Mutating a minibinder against an antibiotic biosynthesis monooxygenase

The target is an antibiotic biosynthesis monooxygenase from Actinomycetes.

Target sequence: MFAVTRLRVPEDDVPAFTAAVDALLAALAARPGHRGGDVGRCVDDPALWALVTRWDGVGAYRRALSAAEVKIAGAPVWVHALDEPGVYDPI

Starting binder: DEEEEEDEEAELEDYSDFSPEERAALRWMEHQSPAYYRAAFRGLSREEAEEVFRRIVEKLKARLAQ

In silico complex, binder last:
């Protein structure tokens, strides 16, 4: 499965956001069932960002999200998240 | 809630020392679903949401130091 989180980040927050997302990706990569991750800035709207992660399954993703270290690293990232469903089962 | 493979430090913790707003944000971070998003952010300014998430981090760090 893969997860997509779109985020809106004001320009003043970008330095802190990029540091936080690096820490979050590292924390997620240490969790069982992690298969990959990437973060990108939208070419057409620089306030928009996308975080993409891949997992063995939804259970692995949600177990990773529940880890204290992931919540600590992720809080300054997730606060920017858009109200969009982001958990996908591949066809 | 009854997930058998949940991480003990993340899933079995007592959240009684977290405020209702902090608990809603914790559930959002753990599930990432639209219903939890709306519960976590309903009625909060951006500044208020940032403060809630900051307080969660402080409390989680304190628990890990025990």
């Amino acid at each position: 499965m893969f997860a997509v989180t779109r985020l809106r980040v004001p320009e003043d927050d970008v330095p802190a956001f990029t540091a936080a997302v690096d820490a979050l990706l590292a924390a997620l990569a240490a969790r069982p069932g992690h298969r990959g991750g990437d973060v990108g800035r939208c070419v057409d709207d620089p306030a928009l960002w996308a975080l993409v992660t891949r997992w063995d399954g939804v259970g692995a993703y949600r177990r990773a999200l529940s880890a204290a270290e992931v919540k600590i690293a992720g809080a300054p990232v997730w606060v920017h998240a858009l109200d969009e469903p982001g958990v996908y089962d591949p066809i | 809630d009854e997930e058998e493979e949940e991480d003990e430090e993340a899933e079995l913790e007592d959240y009684s020392d977290f405020s209702p707003e902090e608990r809603a944000a914790l559930r959002w971070m753990e599930h990432q679903s639209p219903a939890y998003y709306r519960a976590a952010f309903r009625g909060l300014s951006r500044e208020e949401a940032e403060e809630v998430f900051r307080r969660i981090v402080e409390k989680l760090k304190a628990r890990l130091a025990q």

Every structure and outcome here is a computed view of the interface, and none is a laboratory measurement.

In round 1, given Q32->P, predicted binding rises. The binder's loop glutamine lies against target L65 and W78, and proline keeps only L65. Its neighbors gain, however: W28 reaches target W78, M29 reaches K71, and H31 hydrogen-bonds to R62. Proline may stiffen the loop in a shape that seats them better. This design becomes the incumbent.

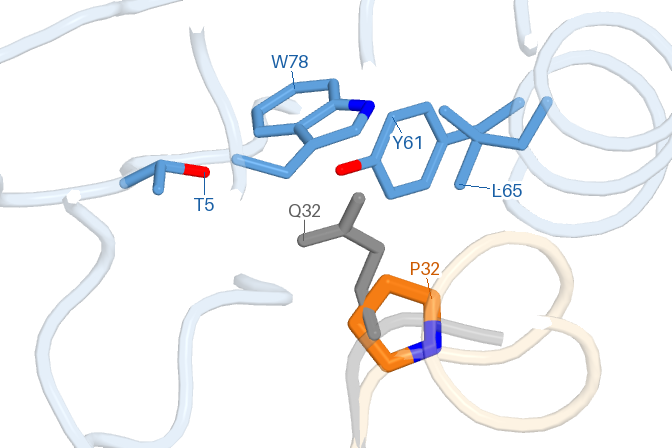
Q32->P near target L65 and W78, with the old side chain gray, the new one orange and target residues blue. Throughout, dashed lines are the polar contacts of just the one model drawn; the text follows the consensus of the predictions, so the two can differ.

Round 2 tries Y37->R, and the predicted effect is unfavorable. The tyrosine, in binder helix 3, covers target A81, L82 and D83. Arginine preserves the hydrogen bond to the A81 backbone but packs only on D83, and binder F53 slips off target W78. A broad ring seems to suit this patch better than a flexible cation, even beside an aspartate.

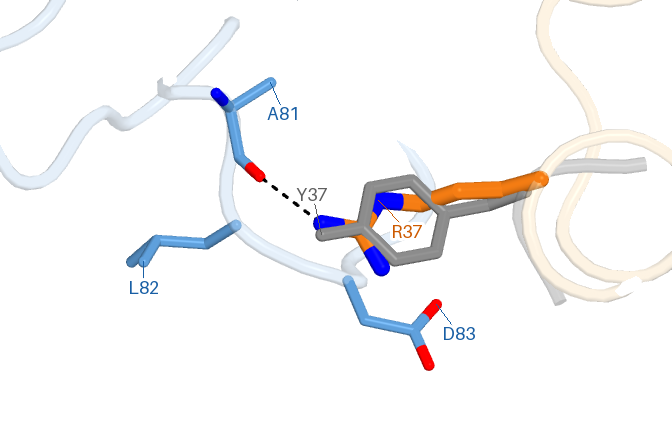
Y37->R beside target A81, L82 and D83.

With Y15->F, L26->F, P32->Y and R46->H in round 3, the target is expected to be held far more weakly. Binder position 15 loses its hydroxyl and its hydrogen bond to target K71, while H46 gives up a salt bridge to target D13. F26 still meets K71, and Y32 adds contacts with target T5, Y61 and W78, so the gains at the loop evidently do not rescue the set.

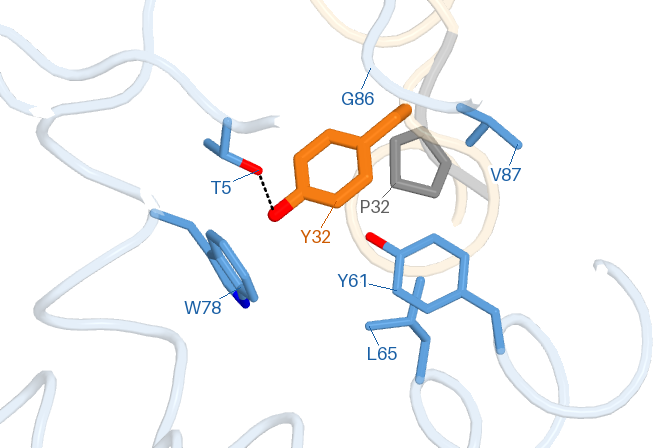
P32->Y among target T5, Y61, L65 and W78.

Round 4 brings D14->K, H31->N, Y37->F and E50->R, and predicted binding improves. In binder helix 4, E50 sits uncomfortably near target D13, and arginine turns that repulsion into a salt bridge while still packing on V79. F37 covers the same patch as tyrosine without the hydrogen bond, N31 keeps the bond to target R62, and K14 puts a like charge near target K71. The new salt bridge is the likeliest benefit, though it is not tested alone. All four mutations pass into the incumbent.

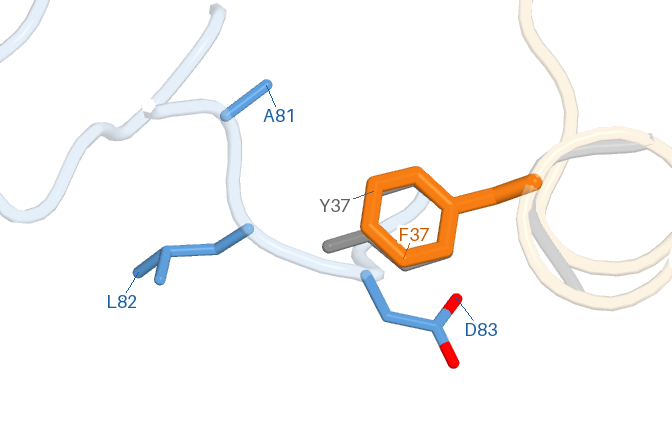
Y37->F against target A81, L82 and D83.

Round 5 combines M29->L, P32->Q, F37->H and R38->H, which the prediction finds strongly unfavorable. L29 no longer reaches target K71, H37 leaves A81 and L82, and H38 offers D83 a hydrogen bond in place of a salt bridge. Q32 regains target W78 as binder F53 loses it. The cost may be spread over several sites.

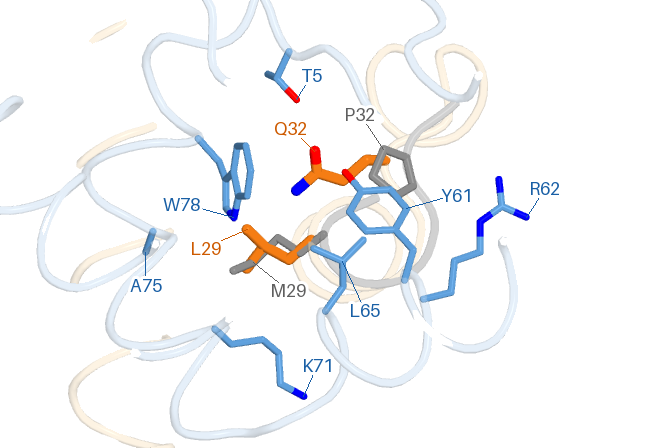
M29->L and P32->Q near target L65, K71 and W78.

Should round 6's N31->Q, F37->H, V57->Y and L64->M be adopted, the modelled hold weakens greatly. Q31 loses the hydrogen bond to target R62, and H37 bonds to the backbone of target A81 but stops packing on it. The bulkier Y57 finds nothing beyond target I72, which M64 now also touches. Binder L26 and R46 lose contacts too, suggesting a wider disturbance.

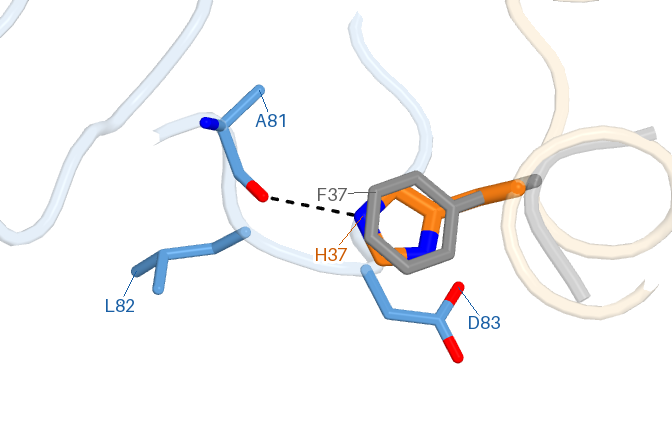
F37->H beside target A81, L82 and D83.

Given E30->K, R46->Y, R50->L and F53->Y in round 7, predicted binding falls steeply. No reliable placement emerges, so the new contacts cannot be read. The mutations do remove the binder's salt bridges to target K71 and D13, and they add a hydroxyl to a ring that packs on target A75, W78 and V79.

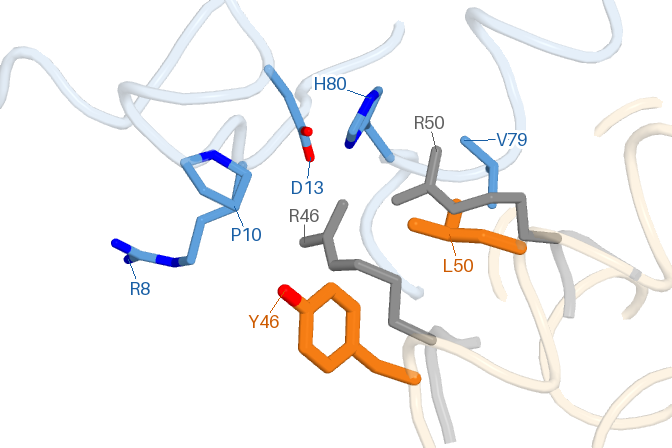
R46->Y and R50->L near target P10, D13 and H80, with the variant laid onto the incumbent's pose.

For round 8, Y15->M, R38->L, R50->E and L64->E, the computed effect is very unfavorable. M15 and L38 have no lasting contact, forfeiting the hydrogen bond to target K71 and the salt bridge to target D83. E50 restores the repulsion with target D13, while E64 still rests on A68. Poorer charge matching is a plausible explanation.

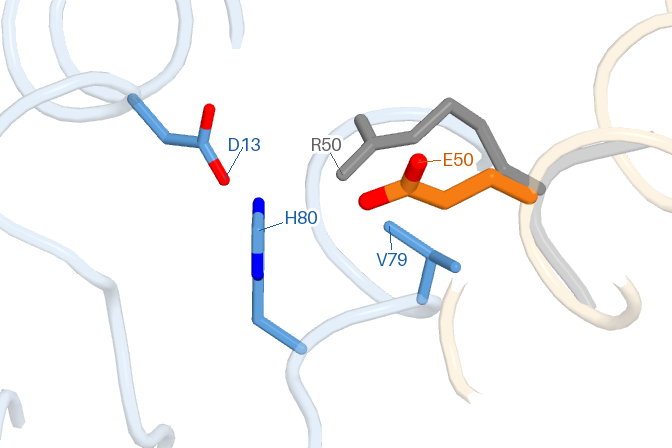
R50->E near target D13, V79 and H80.

With Y15->Q, N31->D, R38->H and V57->R in round 9, the target should be held more weakly, according to the prediction. D31 forms a salt bridge with target R62, and R57 bonds to the I72 backbone and reaches A75. Against that, Q15 leaves target K71 and H38 loses the salt bridge to D83. The attractive new contacts apparently fall short of covering the losses.

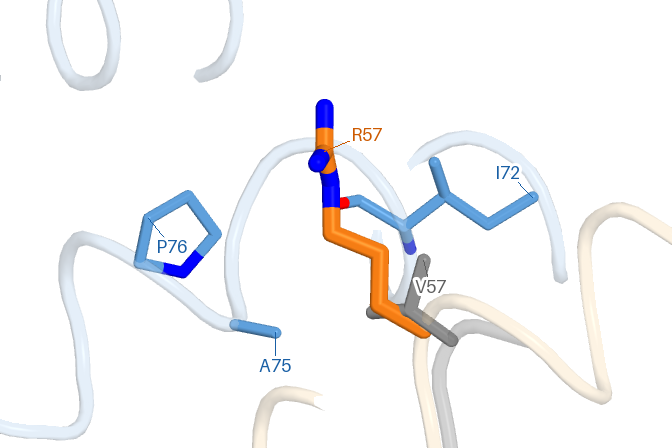
V57->R near target I72, A75 and P76.

Round 10 makes Y15->F, F37->L, R46->E and F53->M, and predicted binding drops sharply. The binder's position is too uncertain to interpret. The set removes the hydroxyl that binds target K71, replaces the interface rings at 37 and 53, and puts an acid in the vicinity of target D13, any of which could contribute.

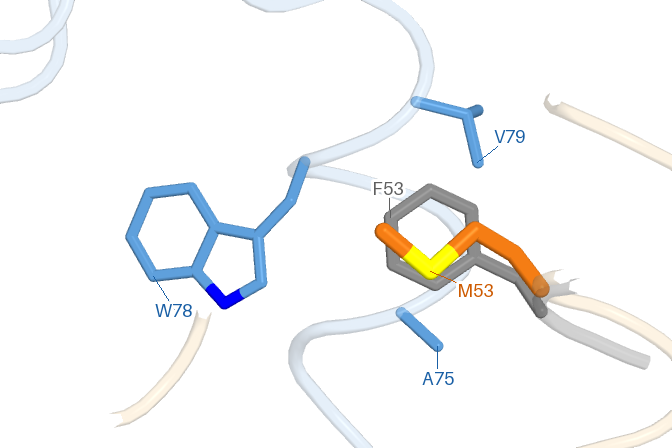
F53->M by target A75, W78 and V79.

Round 11, with L26->F, E30->A, A49->L and V57->I, comes out far less favorable for predicted binding. A30, in binder helix 2, still touches target S66 but cannot pair with K71. Binder E8 takes up that lysine, and Y15 loses its bond to it. F26 keeps its contact, I57 adds target A75, and L49 finds no steady partner. The rearrangement around K71 is my main suspect.

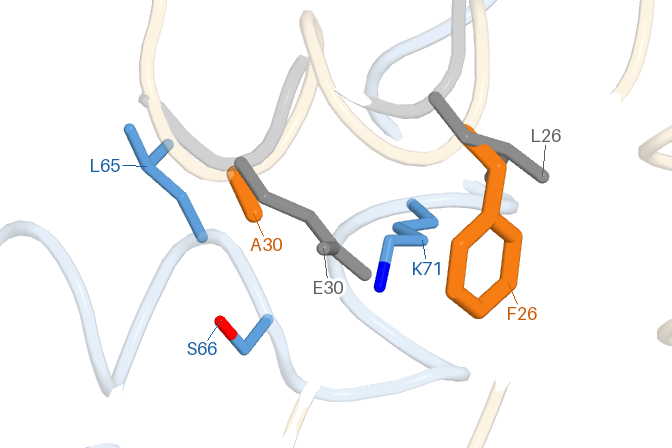
E30->A and L26->F near target L65, S66 and K71.

Should D1->S, W28->F, M29->Q and R50->E be adopted in round 12, the expected grip loosens. Binder position 1 stays off the interface. The smaller F28 keeps target A81 but loses W78, while Q29 retains methionine's packing and adds a bond to the K71 backbone. E50 again faces target D13 with the same charge, and binder N31 loses its bond to R62. The charge reversal could be much of the cost.

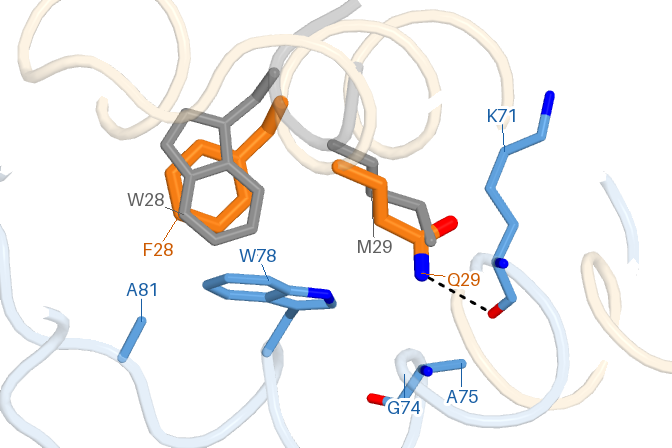
M29->Q and W28->F near target K71, W78 and A81.

In round 13, given R46->L alone, predicted binding stays about level. Arginine hydrogen-bonds to target H80 and the R8 backbone and lies on P10, whereas leucine simply packs on V79 and H80. Those hydrogen bonds therefore look replaceable by nonpolar contact, perhaps because water competes for them. The incumbent keeps R46.

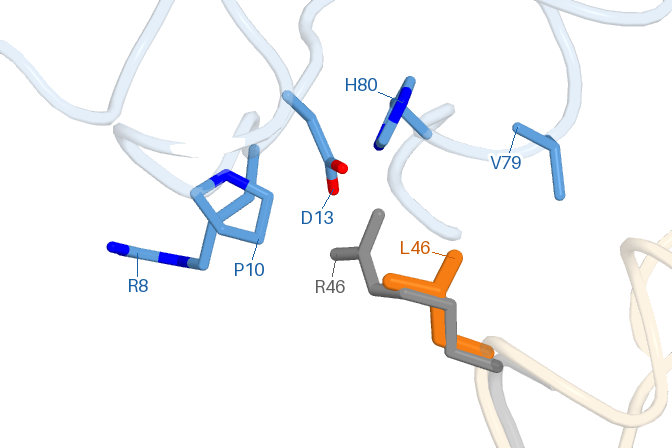
R46->L among target R8, P10, V79 and H80.

Round 14 introduces W28->R, M29->W, N31->Y and L60->R, with a strongly unfavorable predicted effect. The model cannot settle on a bound arrangement. In the incumbent, binder W28 and M29 flank target W78, N31 bonds to R62, and L60 lies on K71 and I72. Crowding and extra positive charge near the lysine are possible causes, but no contacts confirm them.

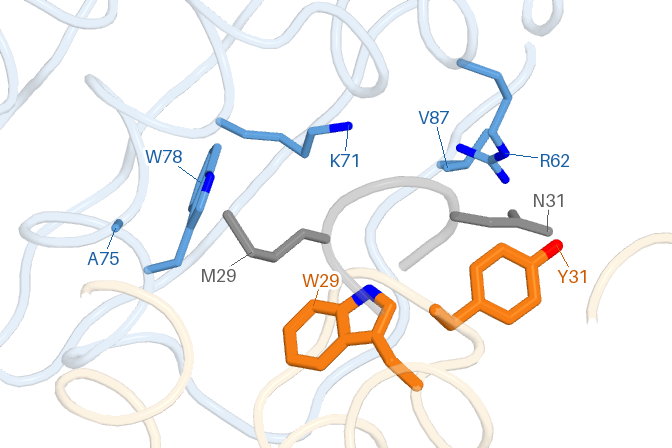
M29->W and N31->Y near target R62, K71 and W78, with the variant laid onto the incumbent's pose.

With E30->I, R46->E, R50->F and F53->V in round 15, the computed hold is far weaker. Again there is no dependable complex to inspect. As in round 7, the partners of target K71 and D13 are both gone, and valine is probably short for the surface that binder F53 covers.

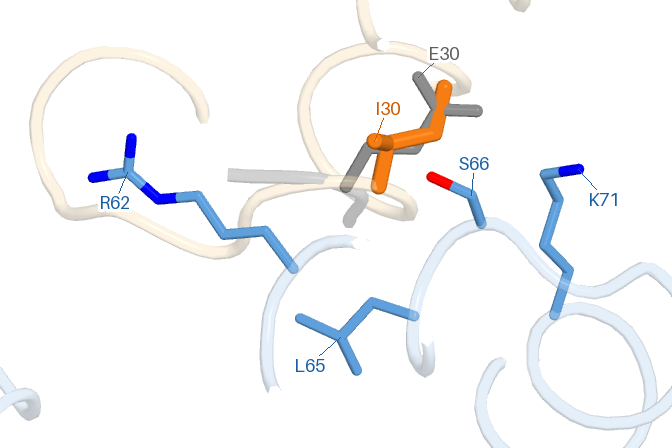
E30->I near target R62, S66 and K71.

Given E30->G, P32->E, F37->M and A49->G in round 16, predicted binding declines steeply, and the docking is unresolved. The set removes the acid facing target K71 and the ring on target A81 and L82. Putting glycines into helices while taking proline out of the loop may also make the binder floppier.

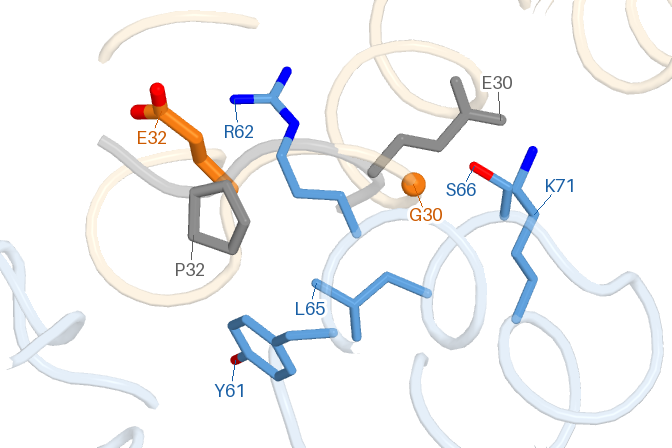
E30->G and P32->E near target Y61, L65 and K71.

Round 17 tests Y15->N, E30->D, P32->D and F37->I, and the predicted effect is heavily unfavorable. The shorter D30 retains the salt bridge to target K71 but loses glutamate's packing on S66 and K71. N15 disengages, D32 trades target L65 for Y61 and V87, and I37 touches only D83. Keeping the charge at 30 is not enough amid these changes.

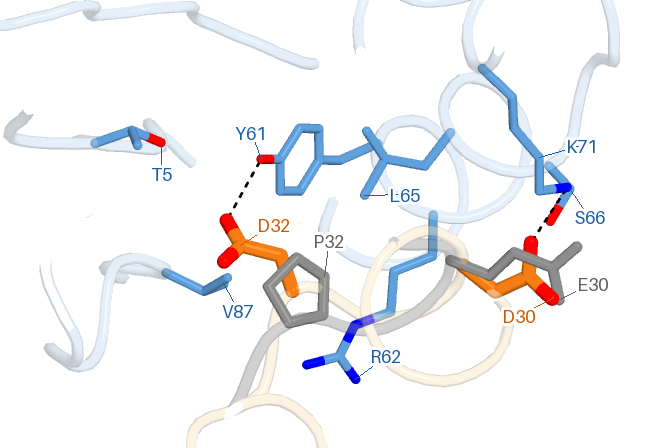
E30->D and P32->D near target Y61, L65, K71 and V87.

Should E30->R be adopted on its own in round 18, the target is predicted to be held far more weakly. Arginine hydrogen-bonds to target S66 but abandons K71, and although binder E11 steps in with a salt bridge, it does not compensate. This isolates position 30 as important, probably because glutamate both complements the lysine's charge and packs against it.

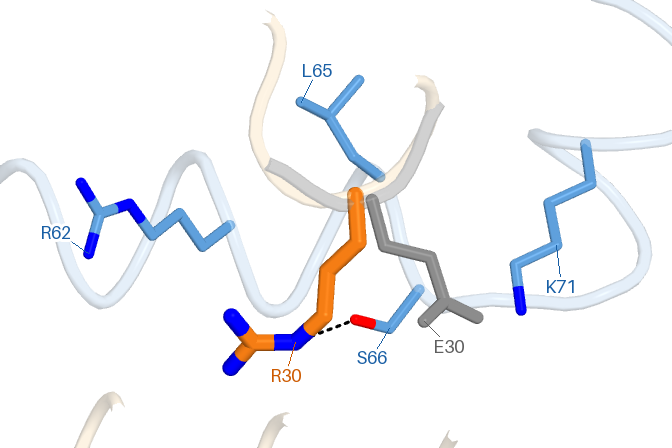
E30->R near target S66 and K71.

In round 19, given Y36->T, A49->R, F53->L and K61->R, predicted binding rises. In binder helix 4, A49 only grazes target V79, but arginine packs on it and hydrogen-bonds to the backbone of W78, V79 and A81, plausibly using carbonyls exposed at the end of the target helix. L53 covers A75, W78 and V79 as phenylalanine does, R61 stays on I72, and T36 remains off the interface. R49 is the most visible gain, though the credit belongs to the set, which is carried forward.

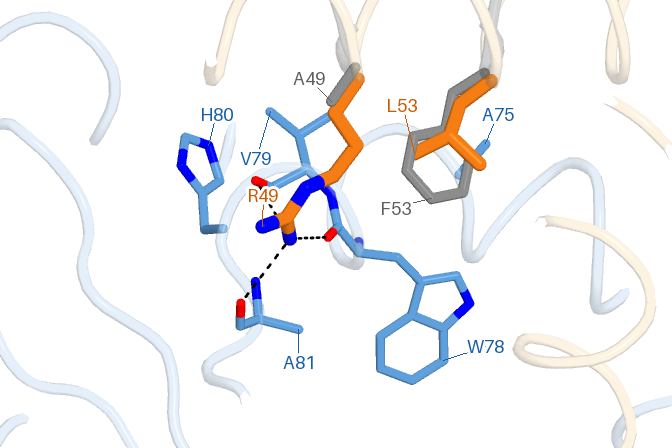
F53->L and A49->R near target W78, V79 and A81.

That design is the best overall, combining the mutations of rounds 1, 4 and 19. It has a confidently modelled interface and far better predicted binding than the start.

Final binder: DEEEEEDEEAELEKYSDFSPEERAALRWMENPSPATFRAAFRGLSREERREVLRRIVEKLRARLAQ

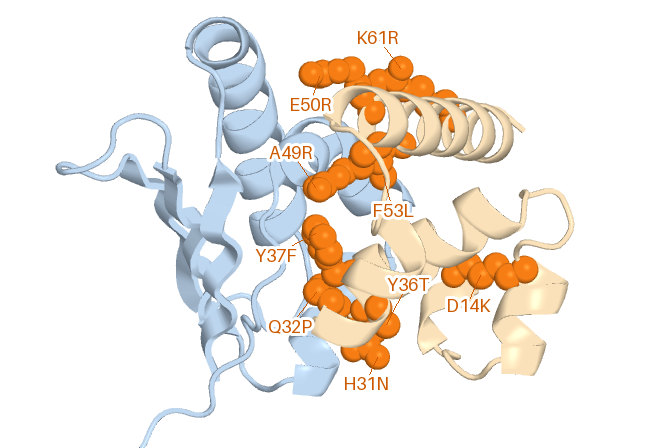
The whole final complex, with the target pale blue, the binder pale orange and side chains that differ from the start as orange spheres.

The predictions favor a binder that matches this target's charges around a nonpolar center. The firmest evidence comes from single mutations: glutamate at binder position 30 against target K71, proline at 32 beside target L65, and a ring at 37 over target A81 to D83, where either tyrosine or phenylalanine serves. Arginine is disfavored at both 30 and 37. Position 46 is more forgiving, accepting arginine or leucine.

The remaining preferences are inferred from contacts and grouped mutations. On the polar side, they are binder Y15 for target K71, N31 for R62, R38 for D83, R50 for D13, and R49 for the backbone around V79. For packing, they are binder W28 and M29 around target W78, leucine or phenylalanine at 53 on A75 to V79, and V57 and L60 on I72. The predictions argue against an acid facing D13, against stripping K71 of its partners, and against giving up established contacts merely to add new hydrogen bonds.